# Side-chain swaps in a minibinder against a bacterial mRNA interferase

A tryptophan on a β-strand is the most distinctive residue of the site considered here, which also includes aliphatic side chains, a glutamine, an arginine and a short serine- and threonine-rich stretch. The target is a bacterial mRNA interferase, possibly a single domain of it, and the partner is a 79-residue helical minibinder. All structures and binding outcomes described here come from computation, not from measurement.

Target sequence: MNRGDIYWIDLNPTTGSEINKQRPCVLVGATPINQARHTVIVVPLSTSAKARPPITISVSCLNKNVTAICDQIRTVDKSRLKGFIGPLSDKDLNALDEGLRQVLSL

Starting binder sequence: NPLEEEGLTAEERNARQTAIIKLGIKALEFLKKGRPRLARRAIRKAQLLAKYSSGEEFKDFAVKYLEKIKKEIEKALAQ

Predicted structure:
């Protein structure tokens, strides 16, 4: 479970999410923290959200341009990780990191 | 059509999404074990279920995920 890896994640419903509960998410927590805890820190991906930097960032997943929703960063229990999809490219991870710095005021 | 998700509960729809993902993982495991025909059977079932998914964002990702795996299966079968 490396930082920048994308997993299928069973998300808790927030709004209208019951029909899209399974969602690809990017692991953004530091790898040592992921190993030490039973939770991981993730950013969800969306096909319907429009990328509007710095809050939402265009990234590639499964050869498809999708939107990483940086302000929906959250923790999830590891039991919710359902399957590995693949890593973000280094370019996309760098762009995601910049989005996170902005939305978190770092 | 018994594959339509009309009338399914949220739990039943989530269980179908989980089953689709598990079938994709199972197909990859069959490929790793040198069983591409079993992988193809698993992926065909997953693709059929995904076609009728009512979760449009899930479906968008799942179709691409399963197609990527299918291409790996087709490559293995061509050998």
């Amino acid at each position: 479970m490396n930082r920048g890896d994308i997993y299928w994640i069973d998300l808790n419903p927030t709004t209208g999410s019951e029909i899209n509960k399974q969602r690809p998410c990017v692991l953004v927590g530091a790898t040592p923290i992921n190993q030490a805890r039973h939770t991981v820190i993730v950013v969800p991906l969306s096909t319907s959200a429009k990328a509007r930097p710095p809050i939402t960032i265009s990234v590639s997943c499964l050869n498809k341009n999708v939107t990483a929703i940086c302000d929906q960063i959250r923790t999830v229990d590891k039991s919710r990780l359902k399957g590995f999809i693949g890593p973000l490219s280094d370019k996309d991870l760098n762009a995601l990191d910049e989005g996170l710095r902005q939305v978190l005021s770092l | 059509n018994p594959l339509e998700e009309e009338g399914l509960t949220a739990e039943e729809r989530n269980a179908r999404q989980t089953a689709i993902i598990k079938l994709g993982i199972k197909a990859l495991e069959f490929l790793k074990k040198g069983r591409p025909r079993l992988a193809r059977r698993a992926i065909r079932k997953a693709q059929l279920l995904a076609k009728y998914s009512s979760g449009e964002e899930f479906k968008d990702f799942a179709v691409k995920y399963l197609e990527k795996i299918k291409k790996e299966i087709e490559k293995a079968l061509a050998q």

Initially, binder helix 1 lies against target W8, Q22 and K82, while helix 3 covers W8 and extends from target R23 and S48 to L62 and I85. Each design makes one swap in the reference, the best binder up to that point, and is compared with it.

## 1. Y65K

The swap Y65K, in helix 3, is predicted to destabilize the complex severely. The tyrosine rests against target W8, L62 and I85, whereas the lysine variant cannot be placed reliably on the target. A positive charge may be poorly accommodated on this largely nonpolar patch, although there are no new contacts to test that reading. Y65 stays.

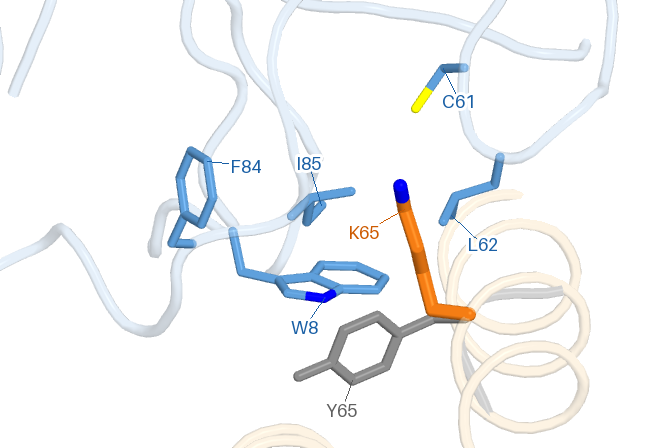
Y65K overlaid on the earlier design's pose near target W8, L62 and I85, with the old side chain in gray, the new one in orange and target residues in blue. Only one of the repeated predictions is pictured each time, with dashes for its possible hydrogen bonds; the text counts only contacts that most of the models share.

## 2. F58Q

With F58Q, also in helix 3, predicted binding is greatly reduced. The phenylalanine lies on target W8 and Q22, and with glutamine in its place the model finds no dependable binding arrangement. A polar amide probably cannot replace the broad hydrophobic face that the ring offers the tryptophan. The starting binder remains the reference.

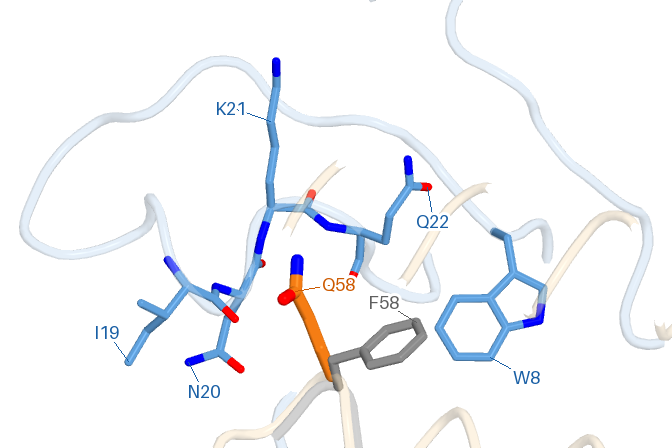
F58Q overlaid on the earlier design's pose, beside target W8 and Q22.

## 3. I25Q

The design carrying I25Q, in helix 1, scores above the reference. Isoleucine only grazes target K82 and G83, but glutamine settles against G83 and hydrogen-bonds to the backbone of F84. An amide suits the exposed backbone of a strand, which may explain the gain. Elsewhere, binder N14 moves against target Q22 as Q17 and I21 lose contact with it, and binder E57 adds a hydrogen bond to target T47. I25Q is carried forward.

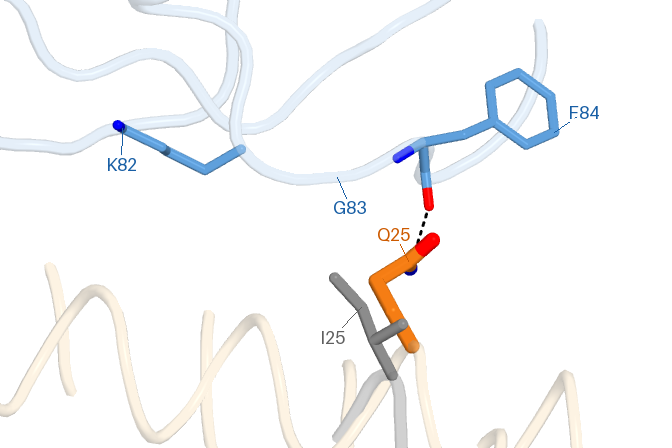
I25Q with target K82, G83 and F84.

## 4. Y65D

Y65D leaves predicted binding essentially unchanged. Aspartate keeps the tyrosine's contact with target L62, loses I85, and exchanges packing against W8 for a hydrogen bond to it. Binder K22 and F58 also gain contacts with target K82 and Q22, respectively. A ring is therefore not obligatory here, and accepting a bond from the indole NH, which lysine cannot do, may offset the lost surface. The reference keeps tyrosine.

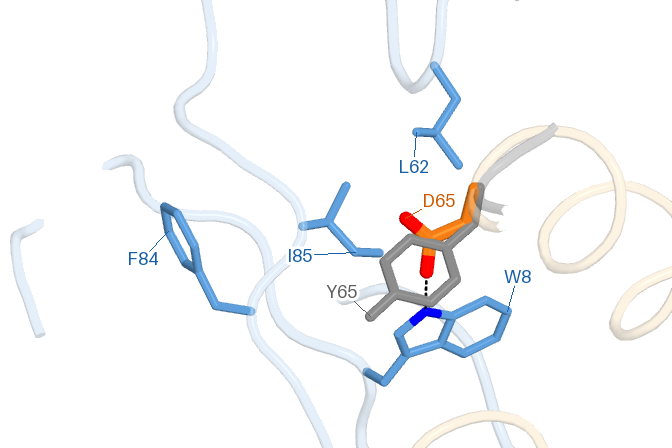
Y65D among target W8, L62, F84 and I85.

## 5. K68V

K68V, further along helix 3, is predicted to stabilize the complex. Lysine merely brushes target L62 and I85, and valine is similarly peripheral beside L62 and N63, so local contacts do not explain the result. Among more distant shifts, binder Q17 and F58 come against target Q22, and binder E57 regains a hydrogen bond to the backbone of target S48. Removing a charge beside a nonpolar patch may help. V68 joins the reference.

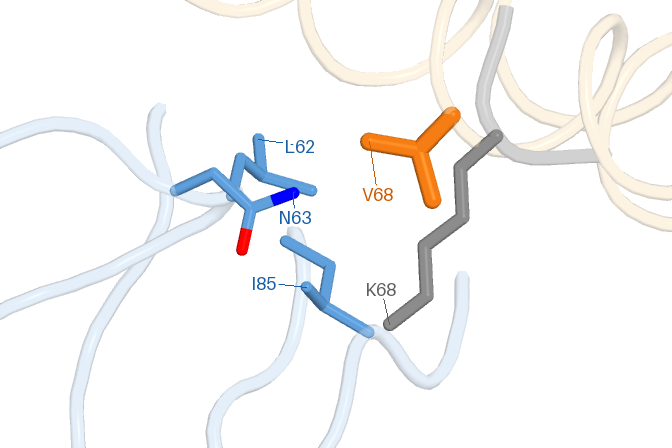
K68V near target L62, N63 and I85.

## 6. F61Y

With F61Y, in helix 3, the design scores far below the reference. Phenylalanine occupies a pocket lined by target W8, P24, L45, S46, T47 and V66. Tyrosine retains most of this packing and hydrogen-bonds to the backbone of L45 and S46. However, binder E57 loses contacts with target S46 and S48, and binder D60 loses its hydrogen bond to target T47. Accommodating the hydroxyl seems to cost the neighbours more than its own bonds return, and F61 is kept.

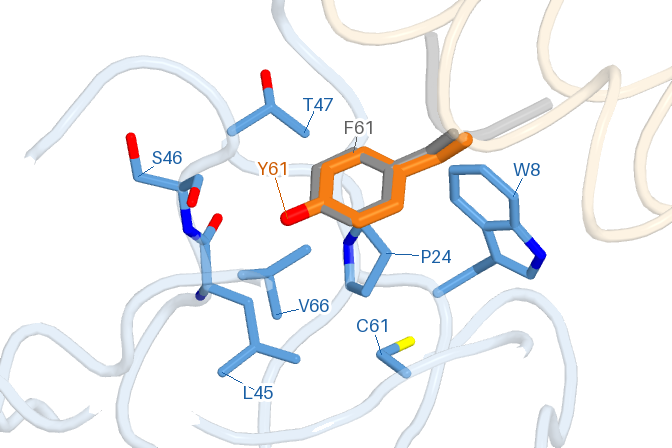
F61Y surrounded by target W8, P24, L45, S46, T47 and V66.

## 7. F61L

Predicted binding is reduced by F61L. Leucine still touches target W8, P24 and T47 but no longer reaches L45, S46 or V66. Binder D60 leaves target T47 for a salt bridge with target K64. The smaller side chain has suitable hydrophobic chemistry but apparently underfills the pocket, and the swap is not retained.

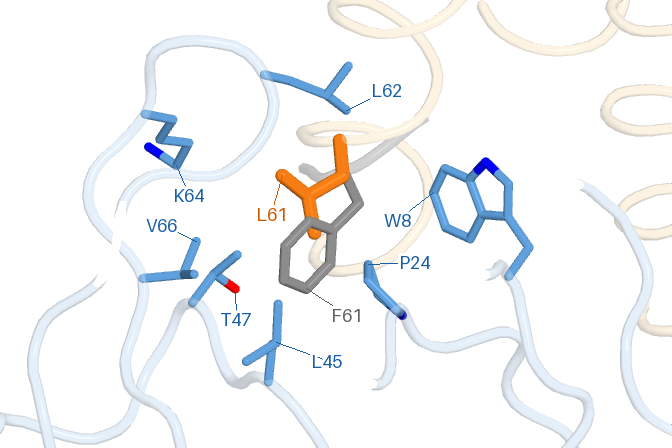
F61L with target W8, P24, L45, T47 and V66.

## 8. G55D

G55D, in the loop before helix 3, is superior by the score. Glycine has no persistent contact with the target, whereas aspartate forms a salt bridge with target R23. Binder E57 also gains packing against that arginine, though it gives up its bond to the target S48 backbone. Added negative charge beside the guanidinium group plausibly accounts for the gain. D55 enters the reference.

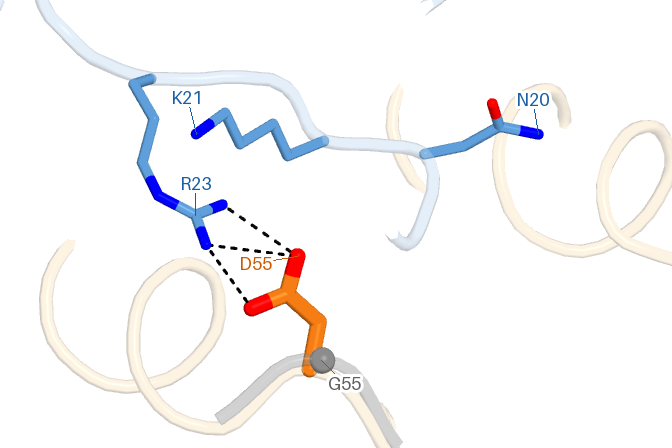
G55D beside target N20, K21 and R23.

## 9. Y65W

The Y65W design scores about level with the reference. Tryptophan covers target W8, L62 and I85 just as tyrosine does, and binder E57 adds contacts with target S48. The larger ring finds no new partner, suggesting that extra aromatic surface has little to offer here. Y65 is retained.

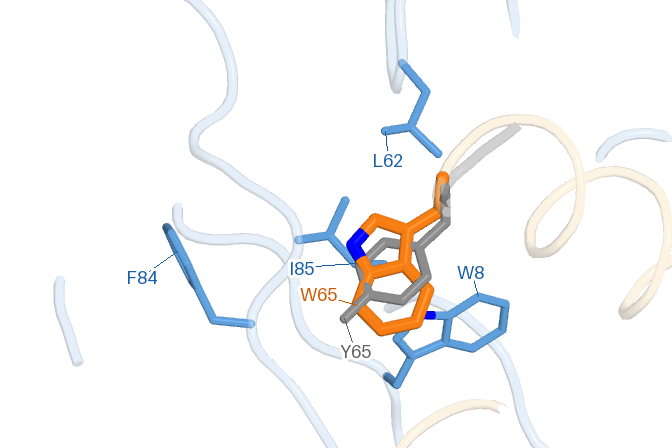
Y65W with target W8, L62, F84 and I85.

## 10. Q17M

After Q17M, in helix 1, predicted binding is about the same. Glutamine lies against target Q22 and hydrogen-bonds to its backbone. Methionine gives up that bond but touches both target N20 and Q22, while binder N14 loses a hydrogen bond to target N12. Broader packing may compensate for the polar losses. The reference keeps Q17.

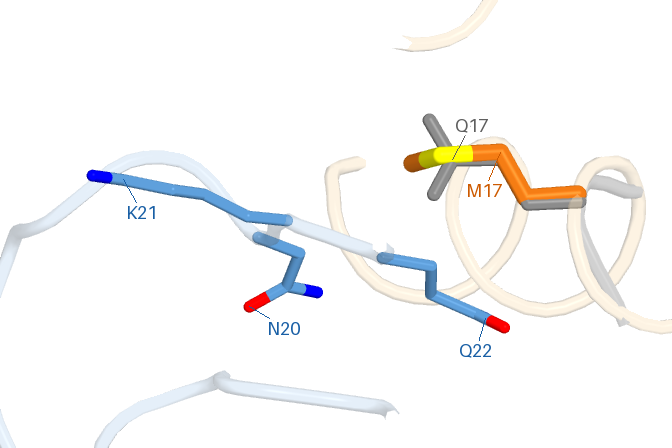
Q17M alongside target N20, K21 and Q22.

## 11. F61E

F61E is predicted to destabilize the complex strongly. Like leucine, glutamate contacts only target W8, P24 and T47, and binder E57 also loses packing against target S46 and a bond to the T47 backbone. The larger penalty probably reflects the cost of stripping water from a carboxylate, added to that of an underfilled pocket. Phenylalanine stays.

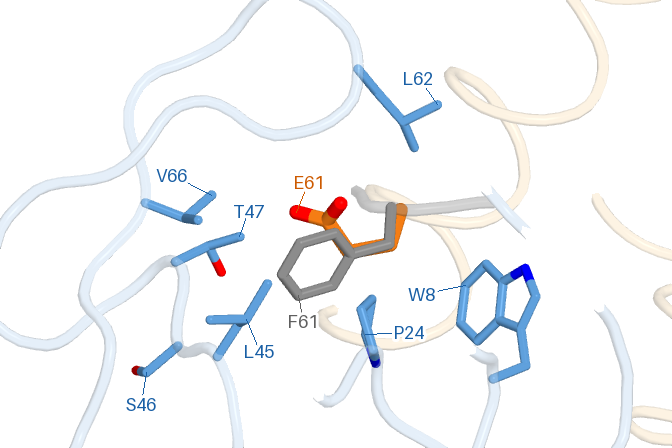
F61E among target W8, P24, L45, S46, T47 and V66.

## 12. K64M

Predicted binding is improved by K64M, in binder helix 3. The original lysine touches target L62, while methionine lies against both L62 and the target's own K64. Binder V68 now also reaches target L62, and binder E57 recovers its bond to the target S48 backbone, although binder A62 leaves target W8. A neutral chain of similar length likely packs better and avoids repelling the target lysine. M64 is carried forward.

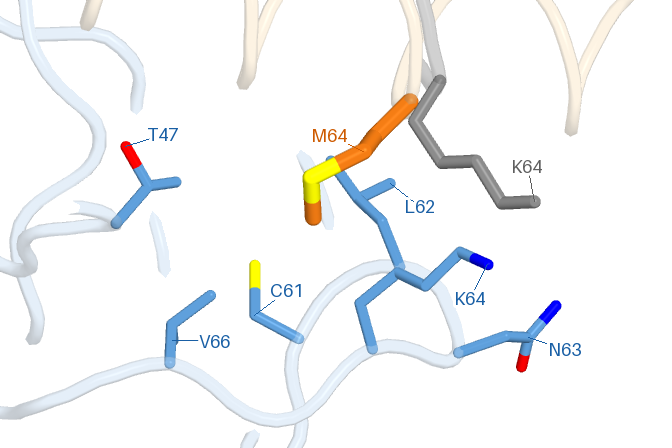
Binder swap K64M near target L62, N63, K64 and V66.

## 13. Q17N

Q17N is inferior by the score. Asparagine preserves the amide but is one methylene shorter, and the packing and backbone hydrogen bond that glutamine makes with target Q22 dwindle to a marginal touch. Since methionine is tolerated, reach appears to matter more here than the amide itself. Q17 remains.

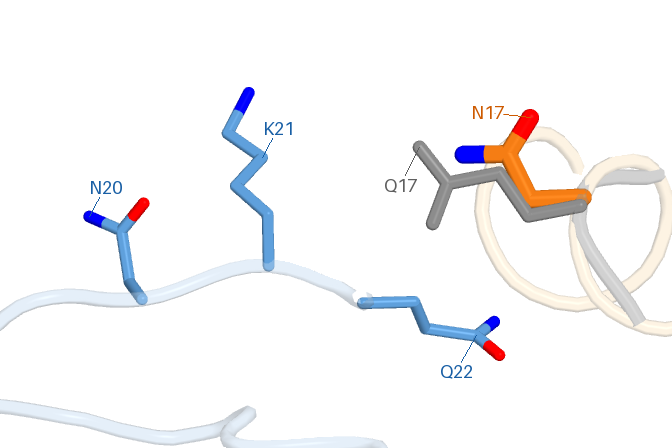
Q17N beside target N20, K21 and Q22.

## 14. E57Y

With E57Y, near the start of helix 3, predicted binding is sharply reduced. Glutamate forms a salt bridge with target R23 and hydrogen-bonds to S46 and S48. Tyrosine keeps only the packing against R23, and binder Q17 also loses its hold on target Q22. A bulky neutral ring seemingly cannot replace a carboxylate that engages the arginine and the serines together. The swap is discarded.

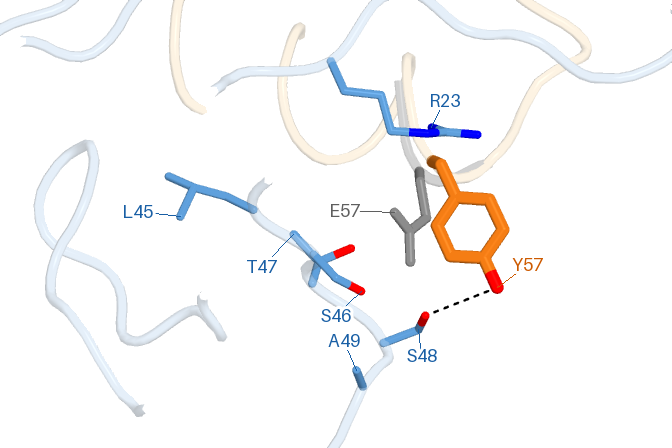
E57Y with target R23, S46, T47 and S48.

## 15. Y65W

Applied to the reference that now contains M64, Y65W leaves predicted binding effectively unchanged. Either ring rests on target W8, L62 and I85. Binder A10 and N14 gain contacts with target N20, and binder A62 returns to target W8, but these additions bring no clear advantage. Tyrosine is kept.

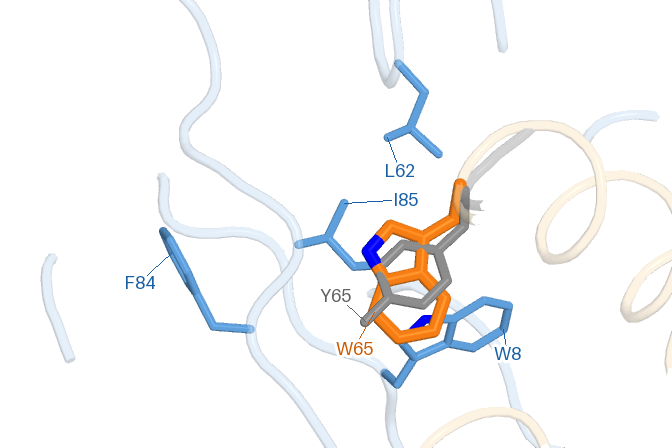
Y65W near target W8, L62, F84 and I85.

## 16. F61Y

F61Y, now in the presence of D55 and M64, scores far below the reference. Tyrosine again bonds to the backbone of target L45 and S46, but lacks the phenylalanine's packing against R23 and S46. Binder E57 loses its packing against target S46 and its hydrogen bonds to S48. The recurrence supports the inference that the hydroxyl disturbs the adjacent polar network. F61 stays.

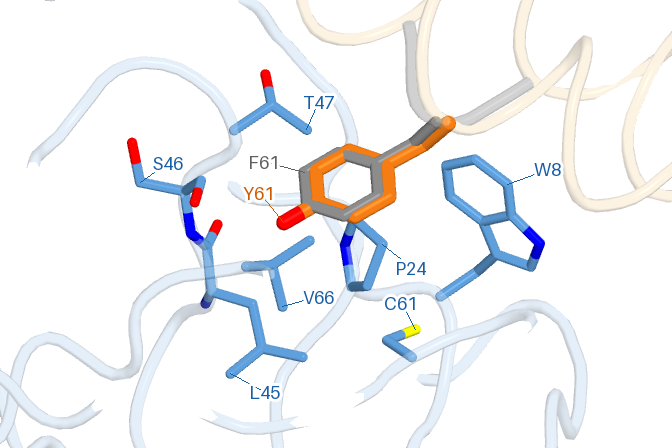
F61Y amid target W8, P24, L45, S46, T47 and V66.

## 17. Q17M

In the M64 background, Q17M scores on a par with the reference. Methionine once more trades the bond to the target Q22 backbone for packing across N20 and Q22, while binder E57 loses its bond to the target S48 backbone. The exchange again appears balanced, and the reference is unaltered.

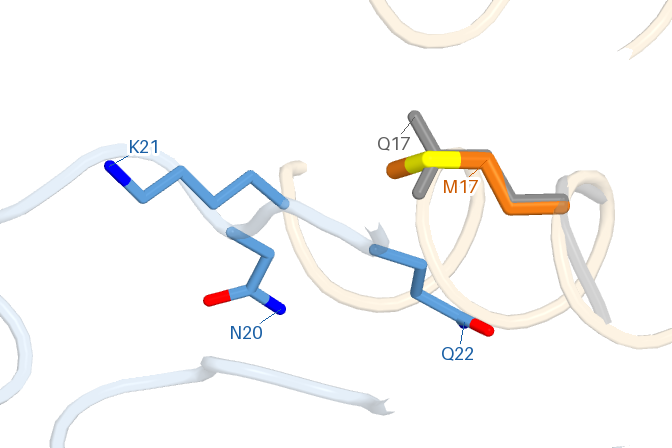
Q17M with target N20, K21 and Q22.

## The resulting binder and the requirements of the site

The best binder overall is design 12, which carries I25Q/G55D/K64M/K68V. It scores far above the starting binder, and its interface is modelled with confidence.

Final binder sequence: NPLEEEGLTAEERNARQTAIIKLGQKALEFLKKGRPRLARRAIRKAQLLAKYSSDEEFKDFAVMYLEVIKKEIEKALAQ

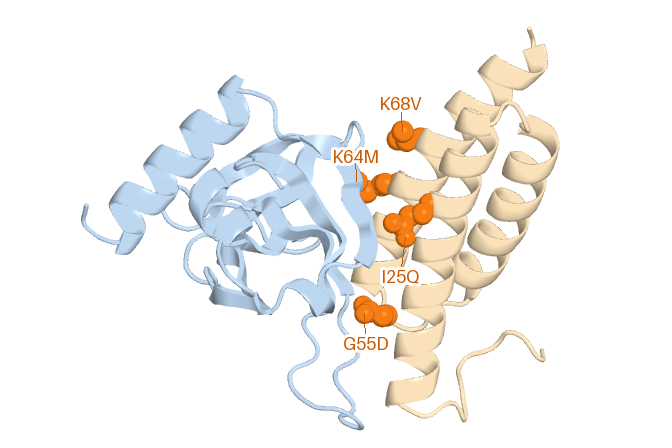
The whole final complex, with the target in pale blue, the binder in pale orange and the side chains of I25Q/G55D/K64M/K68V as orange spheres.

The predictions favor an aromatic core around target W8, flanked by acidic residues at target R23. Binder F58 and F61 supply the core, and at position 61 phenylalanine outranks the smaller, charged and hydroxyl-bearing alternatives tried. Binder E57 links target R23 to S46 and S48, and binder D55 adds its own salt bridge to the arginine.

Around target L62, the predictions favor nonpolar side chains over lysine at binder positions 64 and 68. Position 65 accepts tyrosine, tryptophan or aspartate. In helix 1, position 17 does best with a side chain long enough to reach target Q22, such as glutamine or methionine. Glutamine is preferred to isoleucine at position 25, although its backbone hydrogen bond is not among the final model's contacts.

The changes predicted to be most damaging are lysine at 65, glutamine at 58, tyrosine or glutamate at 61, and tyrosine at 57. As F61Y suggests, a new hydrogen bond is best avoided when it comes at the expense of the neighbouring contacts.